# Designing a minibinder against a DUF3168 domain-containing protein

How do you grip a protein surface where aromatic rings sit among charged side chains? The site on this DUF3168 domain-containing protein combines a helix, a neighbouring strand and nearby loops. A binder has to cover its nonpolar parts without stranding charges away from water, and here that task fell to a 71-residue minibinder. All structures and binding outcomes below were computed, and none came from an experiment.

Target sequence: MVDIKQIYFDLGNAVKGICDKVYPRNRPKAVDTKIGSYIVVSLPYSIRNNEMNYDGSYNDYTTTIQIEVYVRDKASSANPNGFSPSEMDKKVKAVLERFPISTDNIIVTRPNVAIQADDGAGFSVTIIQGRLRTR

Starting binder: SIQEYEFEEEFDMSLSEEDLEDEFIFAMMEFVFNNPAVKISLEELKELFRELLANGGEGLFRFTFRVEVLN

Folding the sequences together gives this model.
Amino acid sequence: MVDIKQIYFDLGNAVKGICDKVYPRNRPKAVDTKIGSYIVVSLPYSIRNNEMNYDGSYNDYTTTIQIEVYVRDKASSANPNGFSPSEMDKKVKAVLERFPISTDNIIVTRPNVAIQADDGAGFSVTIIQGRLRTR
Amino acid sequence: SIQEYEFEEEFDMSLSEEDLEDEFIFAMMEFVFNNPAVKISLEELKELFRELLANGGEGLFRFTFRVEVLN
């Protein structure tokens, strides 16, 4: 049986300590000005049965998960867009080094950087995807 | 030494029990992720939710976690 809350709990705990904050599901509506970076863990795709046993039951489920890394732009007159590629690269590398994410409940493998963007609201965003399988 | 972590959260008690549990658990996840000294399992959080239901009230709760650092 798949417990979605357990998946979020395990994912969030696995990426602690990399950025200033970690949030499940959604980015916060407001971000304290003291926060320079944060991570959102999300499940944007349907969860599929992985393999059927010969009796018609399933042992495990699979999906793609996302780890969204936000780093605050540091605008100045010399650099008005404020993007810091080196700070983002440090955070992304730290997340990638946490793979494989393996707990009693899940294993997540095959991490890749899927999207890098600017959110237009003072943060740059990198989306890291991984392949989750339930145990 | 003893470190104390506290936060206050208000819940919409008119929600169904299932929706209220989800709201509670995700609020507690955010707290747990951002306070690494607090060690609690999802199962323990679900038990805490059952205590919240048993006590009822207006939906405003204060949660306190005490952590003793040994050496």

In the starting model, the binder's first helix laid Phe26, Met29 and Phe33 across a target patch that included Tyr8, Phe9 and Pro24. Its second helix brought Leu42 against target Lys5, Gln6 and Phe9. Each round mutated the best design so far, called the reference, and was compared with it.

## Round 1: E21Y and L42F

With E21Y and L42F, the binder was predicted to bind more tightly. Glu21 had made no lasting contact, whereas Tyr21 hydrogen-bonded to target Asp3 and lay against Lys5. Phe42 kept the leucine's partners and also reached Asp3, while binder Leu45 met target Phe9. The added ring surface may have outweighed the loss of binder Lys46's salt bridge to Asp3. Both mutations entered the reference.

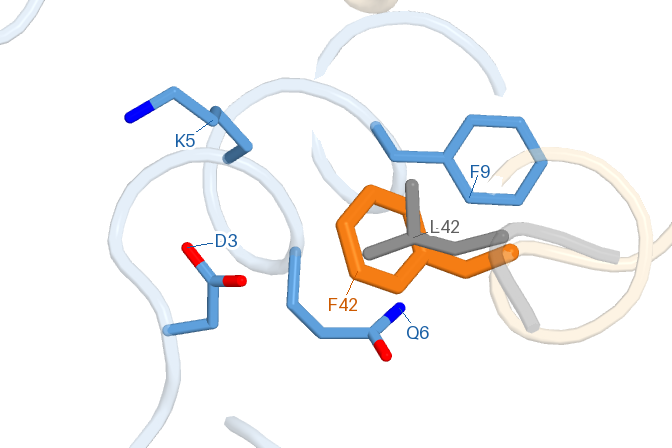
L42F beside target Asp3, Lys5, Gln6 and Phe9, with the old side chain gray, the new one orange and the target's residues blue. Each close-up shows one of several predicted models, with close polar atoms joined by dashes; only those that persist from model to model count as bonds in the text.

## Round 2: D22T and F33V

D22T and F33V, both in the first helix, were predicted to impair binding. Thr22 still touched target Lys5 but could not replace the aspartate's salt bridge. Phe33 had spanned the target's helix and strand, and the smaller valine held Gly12, Asn13 and Val22 while losing Phe9, Lys16 and Pro24. Either loss could have mattered, and the reference stood.

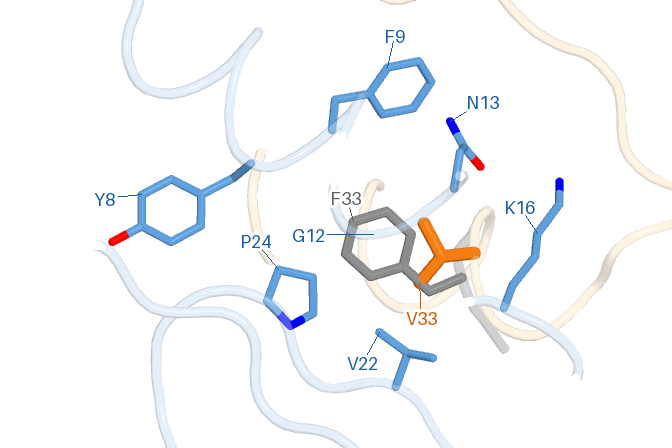
F33V with target Phe9, Gly12, Asn13, Val22 and Pro24.

## Round 3: E30F and F42Q

The combination of E30F and F42Q was expected to reduce affinity sharply. Binder Glu30 had rested on target Tyr23, and Phe42 had covered the start of the target helix. The variant could not be placed reliably, so its contacts offered no explanation, and it was dropped.

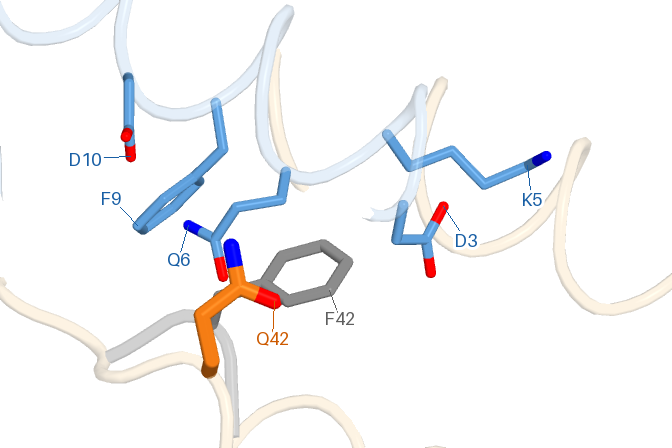
F42Q near target Asp3, Lys5, Gln6 and Phe9, with the variant overlaid on the reference pose.

## Round 4: F33I and F42Q

Pairing F33I with F42Q was predicted to be deleterious. Ile33 reached target Phe9, Gly12 and Val22 but gave up Asn13, Lys16 and Pro24. Gln42 made no persistent contact, and binder Tyr21 also let go of the target. Neither replacement seemed able to cover what a flat ring had, and neither was kept.

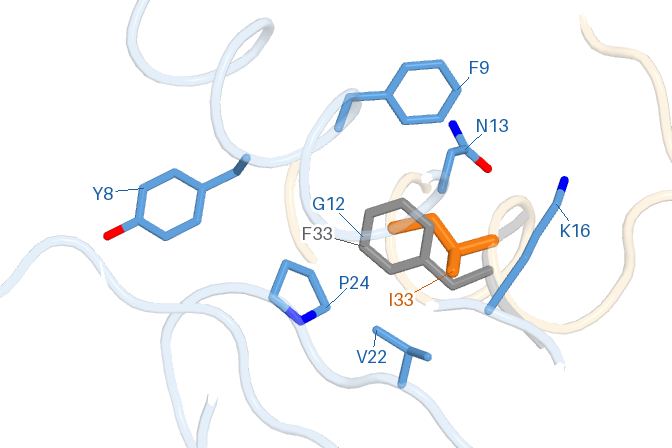
F33I among target Phe9, Gly12, Asn13, Val22 and Pro24.

## Round 5: E23D and F33Y

A variant carrying E23D and F33Y was predicted to bind more weakly. Binder Glu23 had only grazed target Arg25, and the shorter aspartate had no stable partner. Tyr33 retained most of the phenylalanine's contacts and hydrogen-bonded to the backbone of target Tyr8, but binder Met29 lost target Pro24. Accommodating the hydroxyl may have cost more than its bond returned. The reference was unchanged.

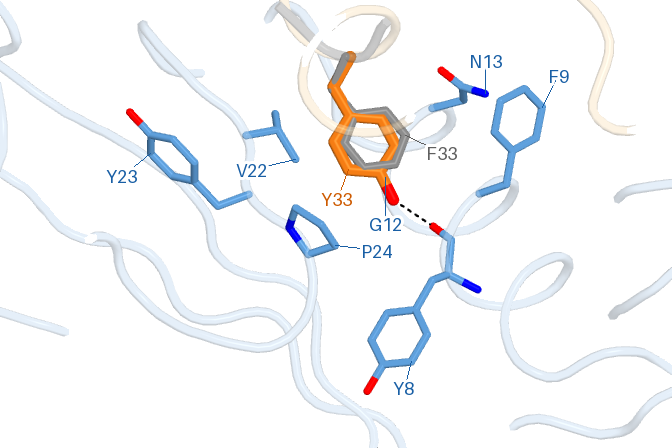
F33Y with target Tyr8, Phe9, Gly12, Val22 and Pro24.

## Round 6: S1G and A37G

S1G and A37G were predicted to improve binding. Neither position, one at the binder's N-terminus and the other in a loop, engaged the target before or after. Elsewhere, binder Val32 gained target Phe9 and Phe33 lost target Lys16, shifts that did not clearly explain the result. Both glycines were carried forward.

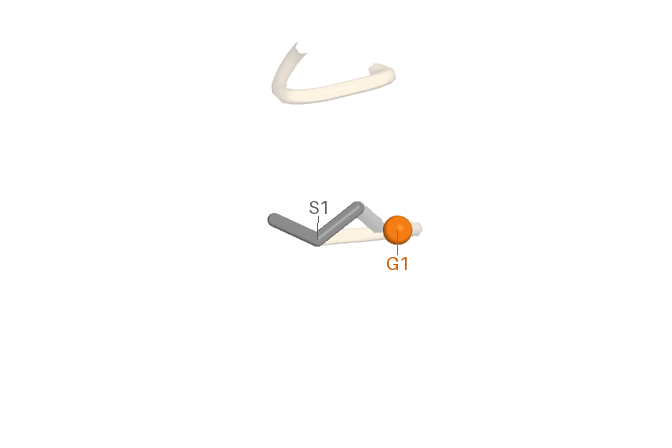
S1G, with no target residue close enough to be drawn.

## Round 7: F26W and F33T

Together, F26W and F33T were predicted to be strongly deleterious. Trp26 touched the same target residues as Phe26: Lys5, Tyr8, Pro24 and Arg25. The small, polar Thr33 reached only Gly12 and Val22. That shrunken footprint was the more visible problem, although a cost from the bulky tryptophan could not be excluded. Both were discarded.

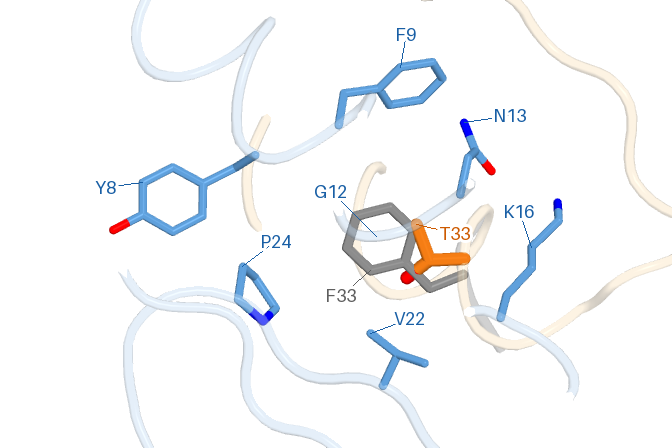
F33T with target Phe9, Gly12, Asn13, Val22 and Pro24.

## Round 8: N34S and F42Y

N34S with F42Y was expected to reduce affinity. Binder Asn34 had hydrogen-bonded to the backbone of target Val22 in the strand. Serine stayed against target Lys21 but lost that bond, probably for lack of reach. Tyr42 preserved the ring's contacts and added a hydrogen bond to target Asp3, yet the pair did not displace the reference.

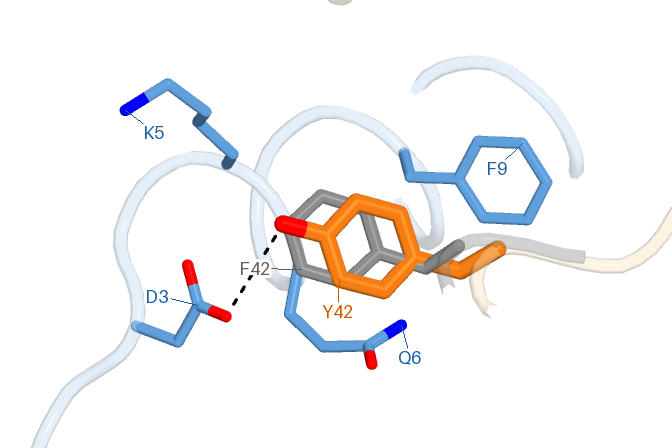
F42Y beside target Asp3, Lys5, Gln6 and Phe9.

## Round 9: F26L and E30S

After F26L and E30S, the binder was predicted to bind much more weakly. Leu26 no longer reached target Tyr8, and Ser30 merely brushed the strand where glutamate had leaned on target Tyr23. Trimming side chains on adjacent helical turns likely left this region poorly filled. The reference stayed.

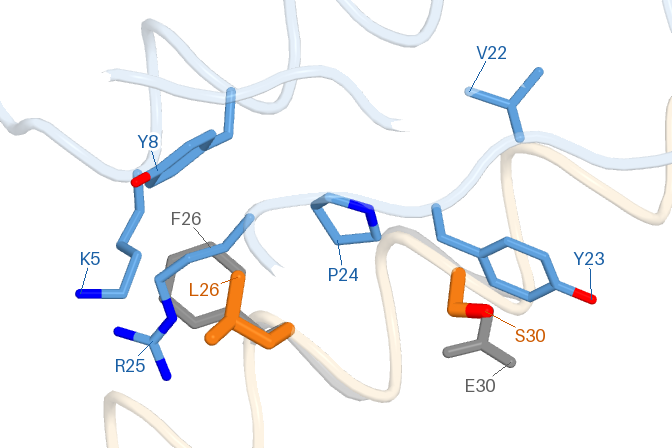
F26L and E30S facing target Lys5, Tyr8, Tyr23, Pro24 and Arg25.

## Round 10: I25M and E47R

I25M and E47R were predicted to be beneficial. Met25, like the isoleucine, lay against target Lys5, and position 47 in the second helix remained out of contact. A flexible methionine might fit the lysine's hydrocarbon stem better, but the contacts did not reveal the source of the gain. This variant became the reference.

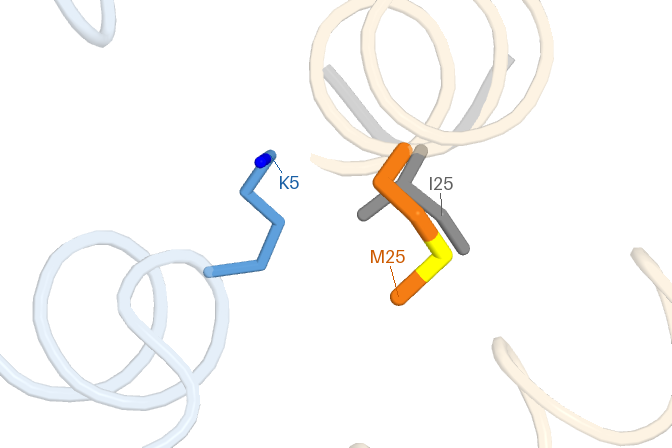
I25M next to target Lys5.

## Round 11: D22Q and N34A

D22Q and N34A were predicted to impair binding severely. Gln22 traded the salt bridge with target Lys5 for a hydrogen bond, and binder Met25 slipped off that lysine. Ala34 could not bond to the backbone of target Val22 and hardly reached Lys21. Polar anchors on opposite sides of the interface had apparently weakened together, and the variant was set aside.

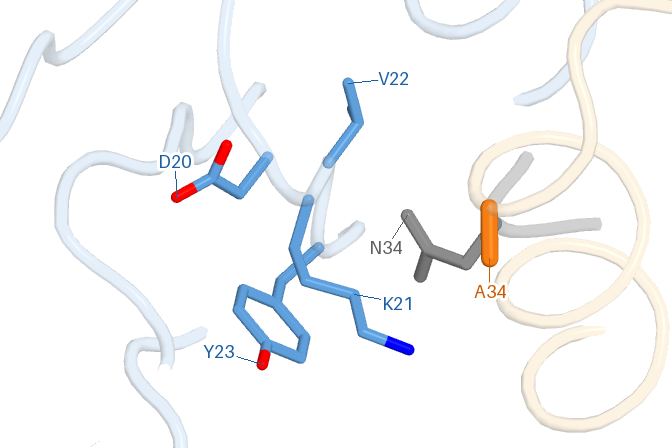
N34A near target Asp20, Lys21, Val22 and Tyr23.

## Round 12: M29K and N34Q

For M29K with N34Q, affinity was expected to fall steeply. No dependable pose emerged, so any explanation was tentative. Binder Met29 had sat centrally against target Lys5, Tyr8, Phe9 and Pro24, where burying a positive charge would plausibly be costly. The longer Gln34 might also have misplaced its amide. Neither mutation was retained.

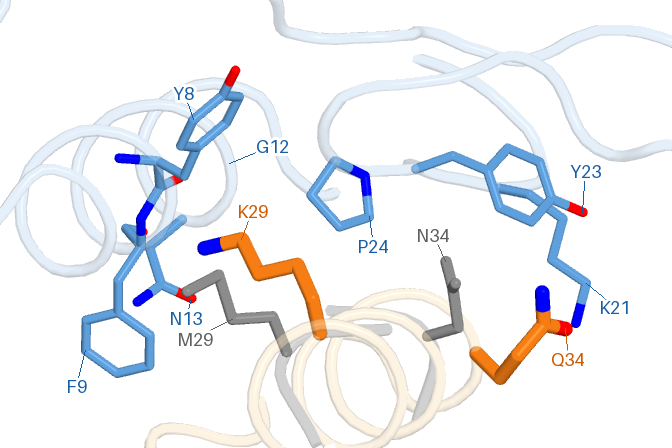
M29K and N34Q near target Tyr8, Phe9, Lys21 and Pro24, with the variant superimposed on the reference pose.

## Round 13: M25Q and S41L

The M25Q and S41L variant was predicted to bind far more weakly. Gln25 still met target Lys5, and loop position 41 only skimmed target Phe9 as either residue. The losses came nearby, as binder Tyr21 left target Asp3 and Lys5, and binder Leu45 left Phe9. The pair may have disturbed how the helices presented these side chains. The reference held.

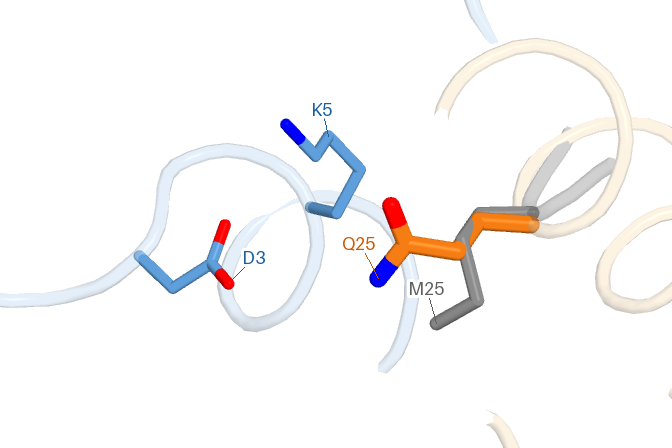
M25Q beside target Asp3 and Lys5.

## Round 14: F26L and N34S

Combining F26L with N34S was predicted to impair binding. Leu26 lost target Tyr8 and Arg25, while Ser34 again missed the backbone of target Val22. A new backbone hydrogen bond from binder Val38 to target Lys16 was apparently too little compensation, and the pair was dropped.

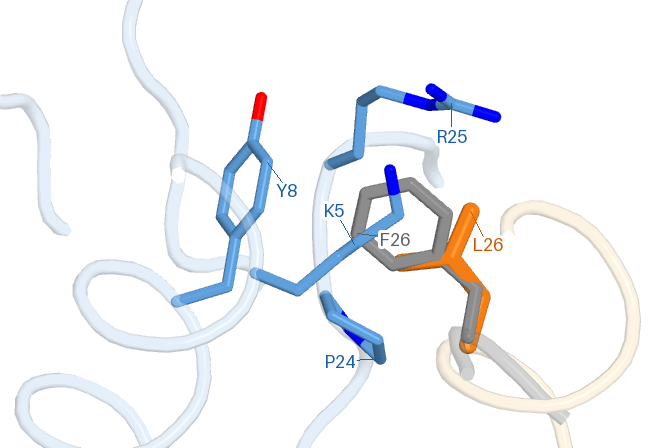
F26L with target Lys5, Tyr8, Pro24 and Arg25.

## Round 15: E30M and V32D

E30M and V32D were expected to reduce affinity greatly. Met30 added target Pro24 to its Tyr23 contact. Asp32, replacing a valine at the fringe of the interface, gained a hydrogen bond to target Asn13 and a salt bridge to Lys16. These gains did not explain the outcome, though stripping water from a carboxylate can cost more than pairing it repays. The reference remained.

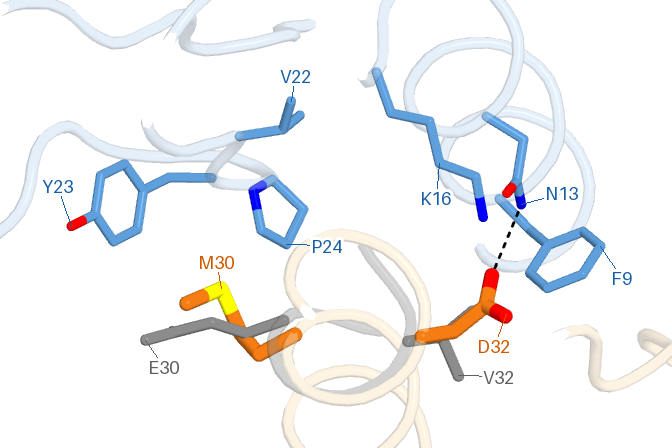
E30M and V32D with target Asn13, Lys16, Tyr23 and Pro24.

## Round 16: F33D and N34R

Introducing F33D and N34R was predicted to be highly deleterious. The complex was too uncertain to read contacts from. Asp33 would put a charge where a ring had covered target Phe9, Gly12 and Pro24, and Arg34 would approach the like-charged target Lys21. Either could have been unfavorable, and both were rejected.

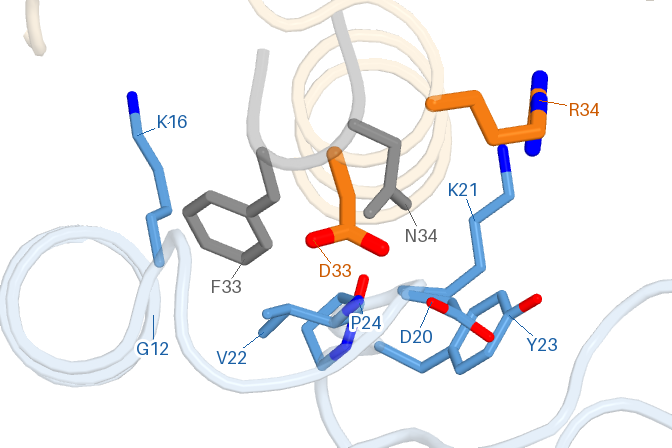
F33D and N34R near target Gly12, Lys21, Val22 and Pro24, with the variant placed on the reference pose.

## Round 17: M25V and F26N

Binding was predicted to be much weaker with M25V and F26N. Val25 stayed against target Lys5, but Asn26 surrendered the ring's contacts apart from a faint touch on target Pro24. Binder Tyr21 and Phe42 also lost their hold on target Asp3. As with leucine, a smaller residue at 26 seemed to leave a gap. The variant went no further.

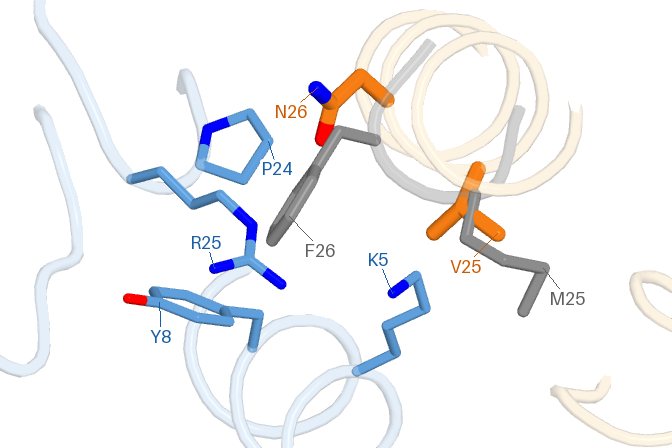
F26N and M25V facing target Lys5, Tyr8, Pro24 and Arg25.

## Round 18: D22E and F42K

D22E and F42K were predicted to impair binding markedly. Glu22 kept the salt bridge to target Lys5 but not the close packing. Lys42 paired with target Asp3 while abandoning Lys5, Gln6 and Phe9, and binder Tyr21 disengaged. Matching charges appeared to be a poor substitute for covered surface, and the reference was kept.

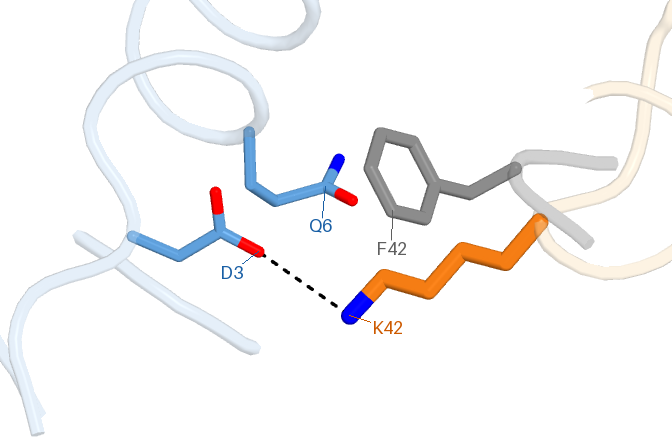
F42K near target Asp3 and Gln6, with the old binder overlaid on the new pose.

## Round 19: F26Y and F33Y

With F26Y and F33Y, the design was predicted to bind more weakly. Tyr26 preserved all of the phenylalanine's partners. Tyr33 again hydrogen-bonded to the backbone of target Tyr8 and lost contact with Lys16. The contacts changed little, so a penalty for partly burying hydroxyls was only a possibility. Neither tyrosine was adopted.

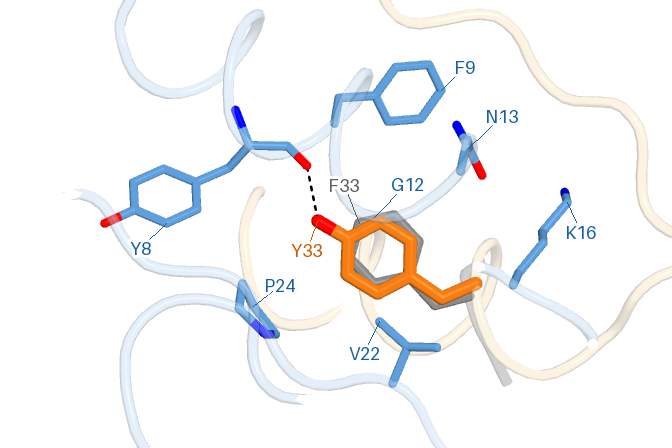
F33Y among target Tyr8, Phe9, Gly12, Val22 and Pro24.

## What this target wants from a binder

The best design came from round 10 and carried S1G, E21Y, I25M, A37G, L42F and E47R. It had a confidently modelled interface and was predicted to bind much more tightly than the starting binder.

Final binder: GIQEYEFEEEFDMSLSEEDLYDEFMFAMMEFVFNNPGVKISFEELKRLFRELLANGGEGLFRFTFRVEVLN

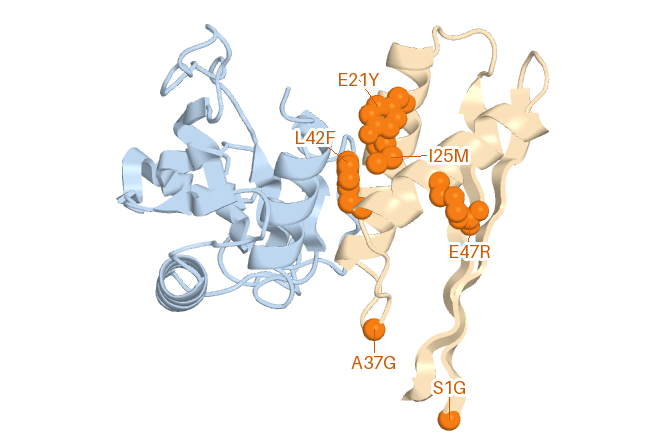
The whole final complex, with the target pale blue, the binder pale orange and side chains that differ from the start shown as orange spheres.

Because mutations always came in pairs, preferences at single positions are inferences. The predictions favored a nonpolar centre, with binder Phe26, Met29 and Phe33 covering the target around Tyr8, Phe9 and Pro24. From the second helix, Phe42 covered the start of the target helix and Leu45 met target Phe9.

Around that centre, the predictions favored surrounding target Lys5 with the binder's aromatic Tyr21, acidic Asp22 and nonpolar Met25, with Tyr21 also bonding to target Asp3. Along the target strand, they favored Glu30 against Tyr23 and the amide of Asn34 bonded to the Val22 backbone.

They disfavored variants that shrank the binder's rings, put charges at positions 29, 32, 33 or 42, or replaced Asp22 or Asn34. Even variants with tyrosine in place of an interface phenylalanine fared worse, so an extra hydrogen bond or salt bridge was no guarantee of higher predicted affinity.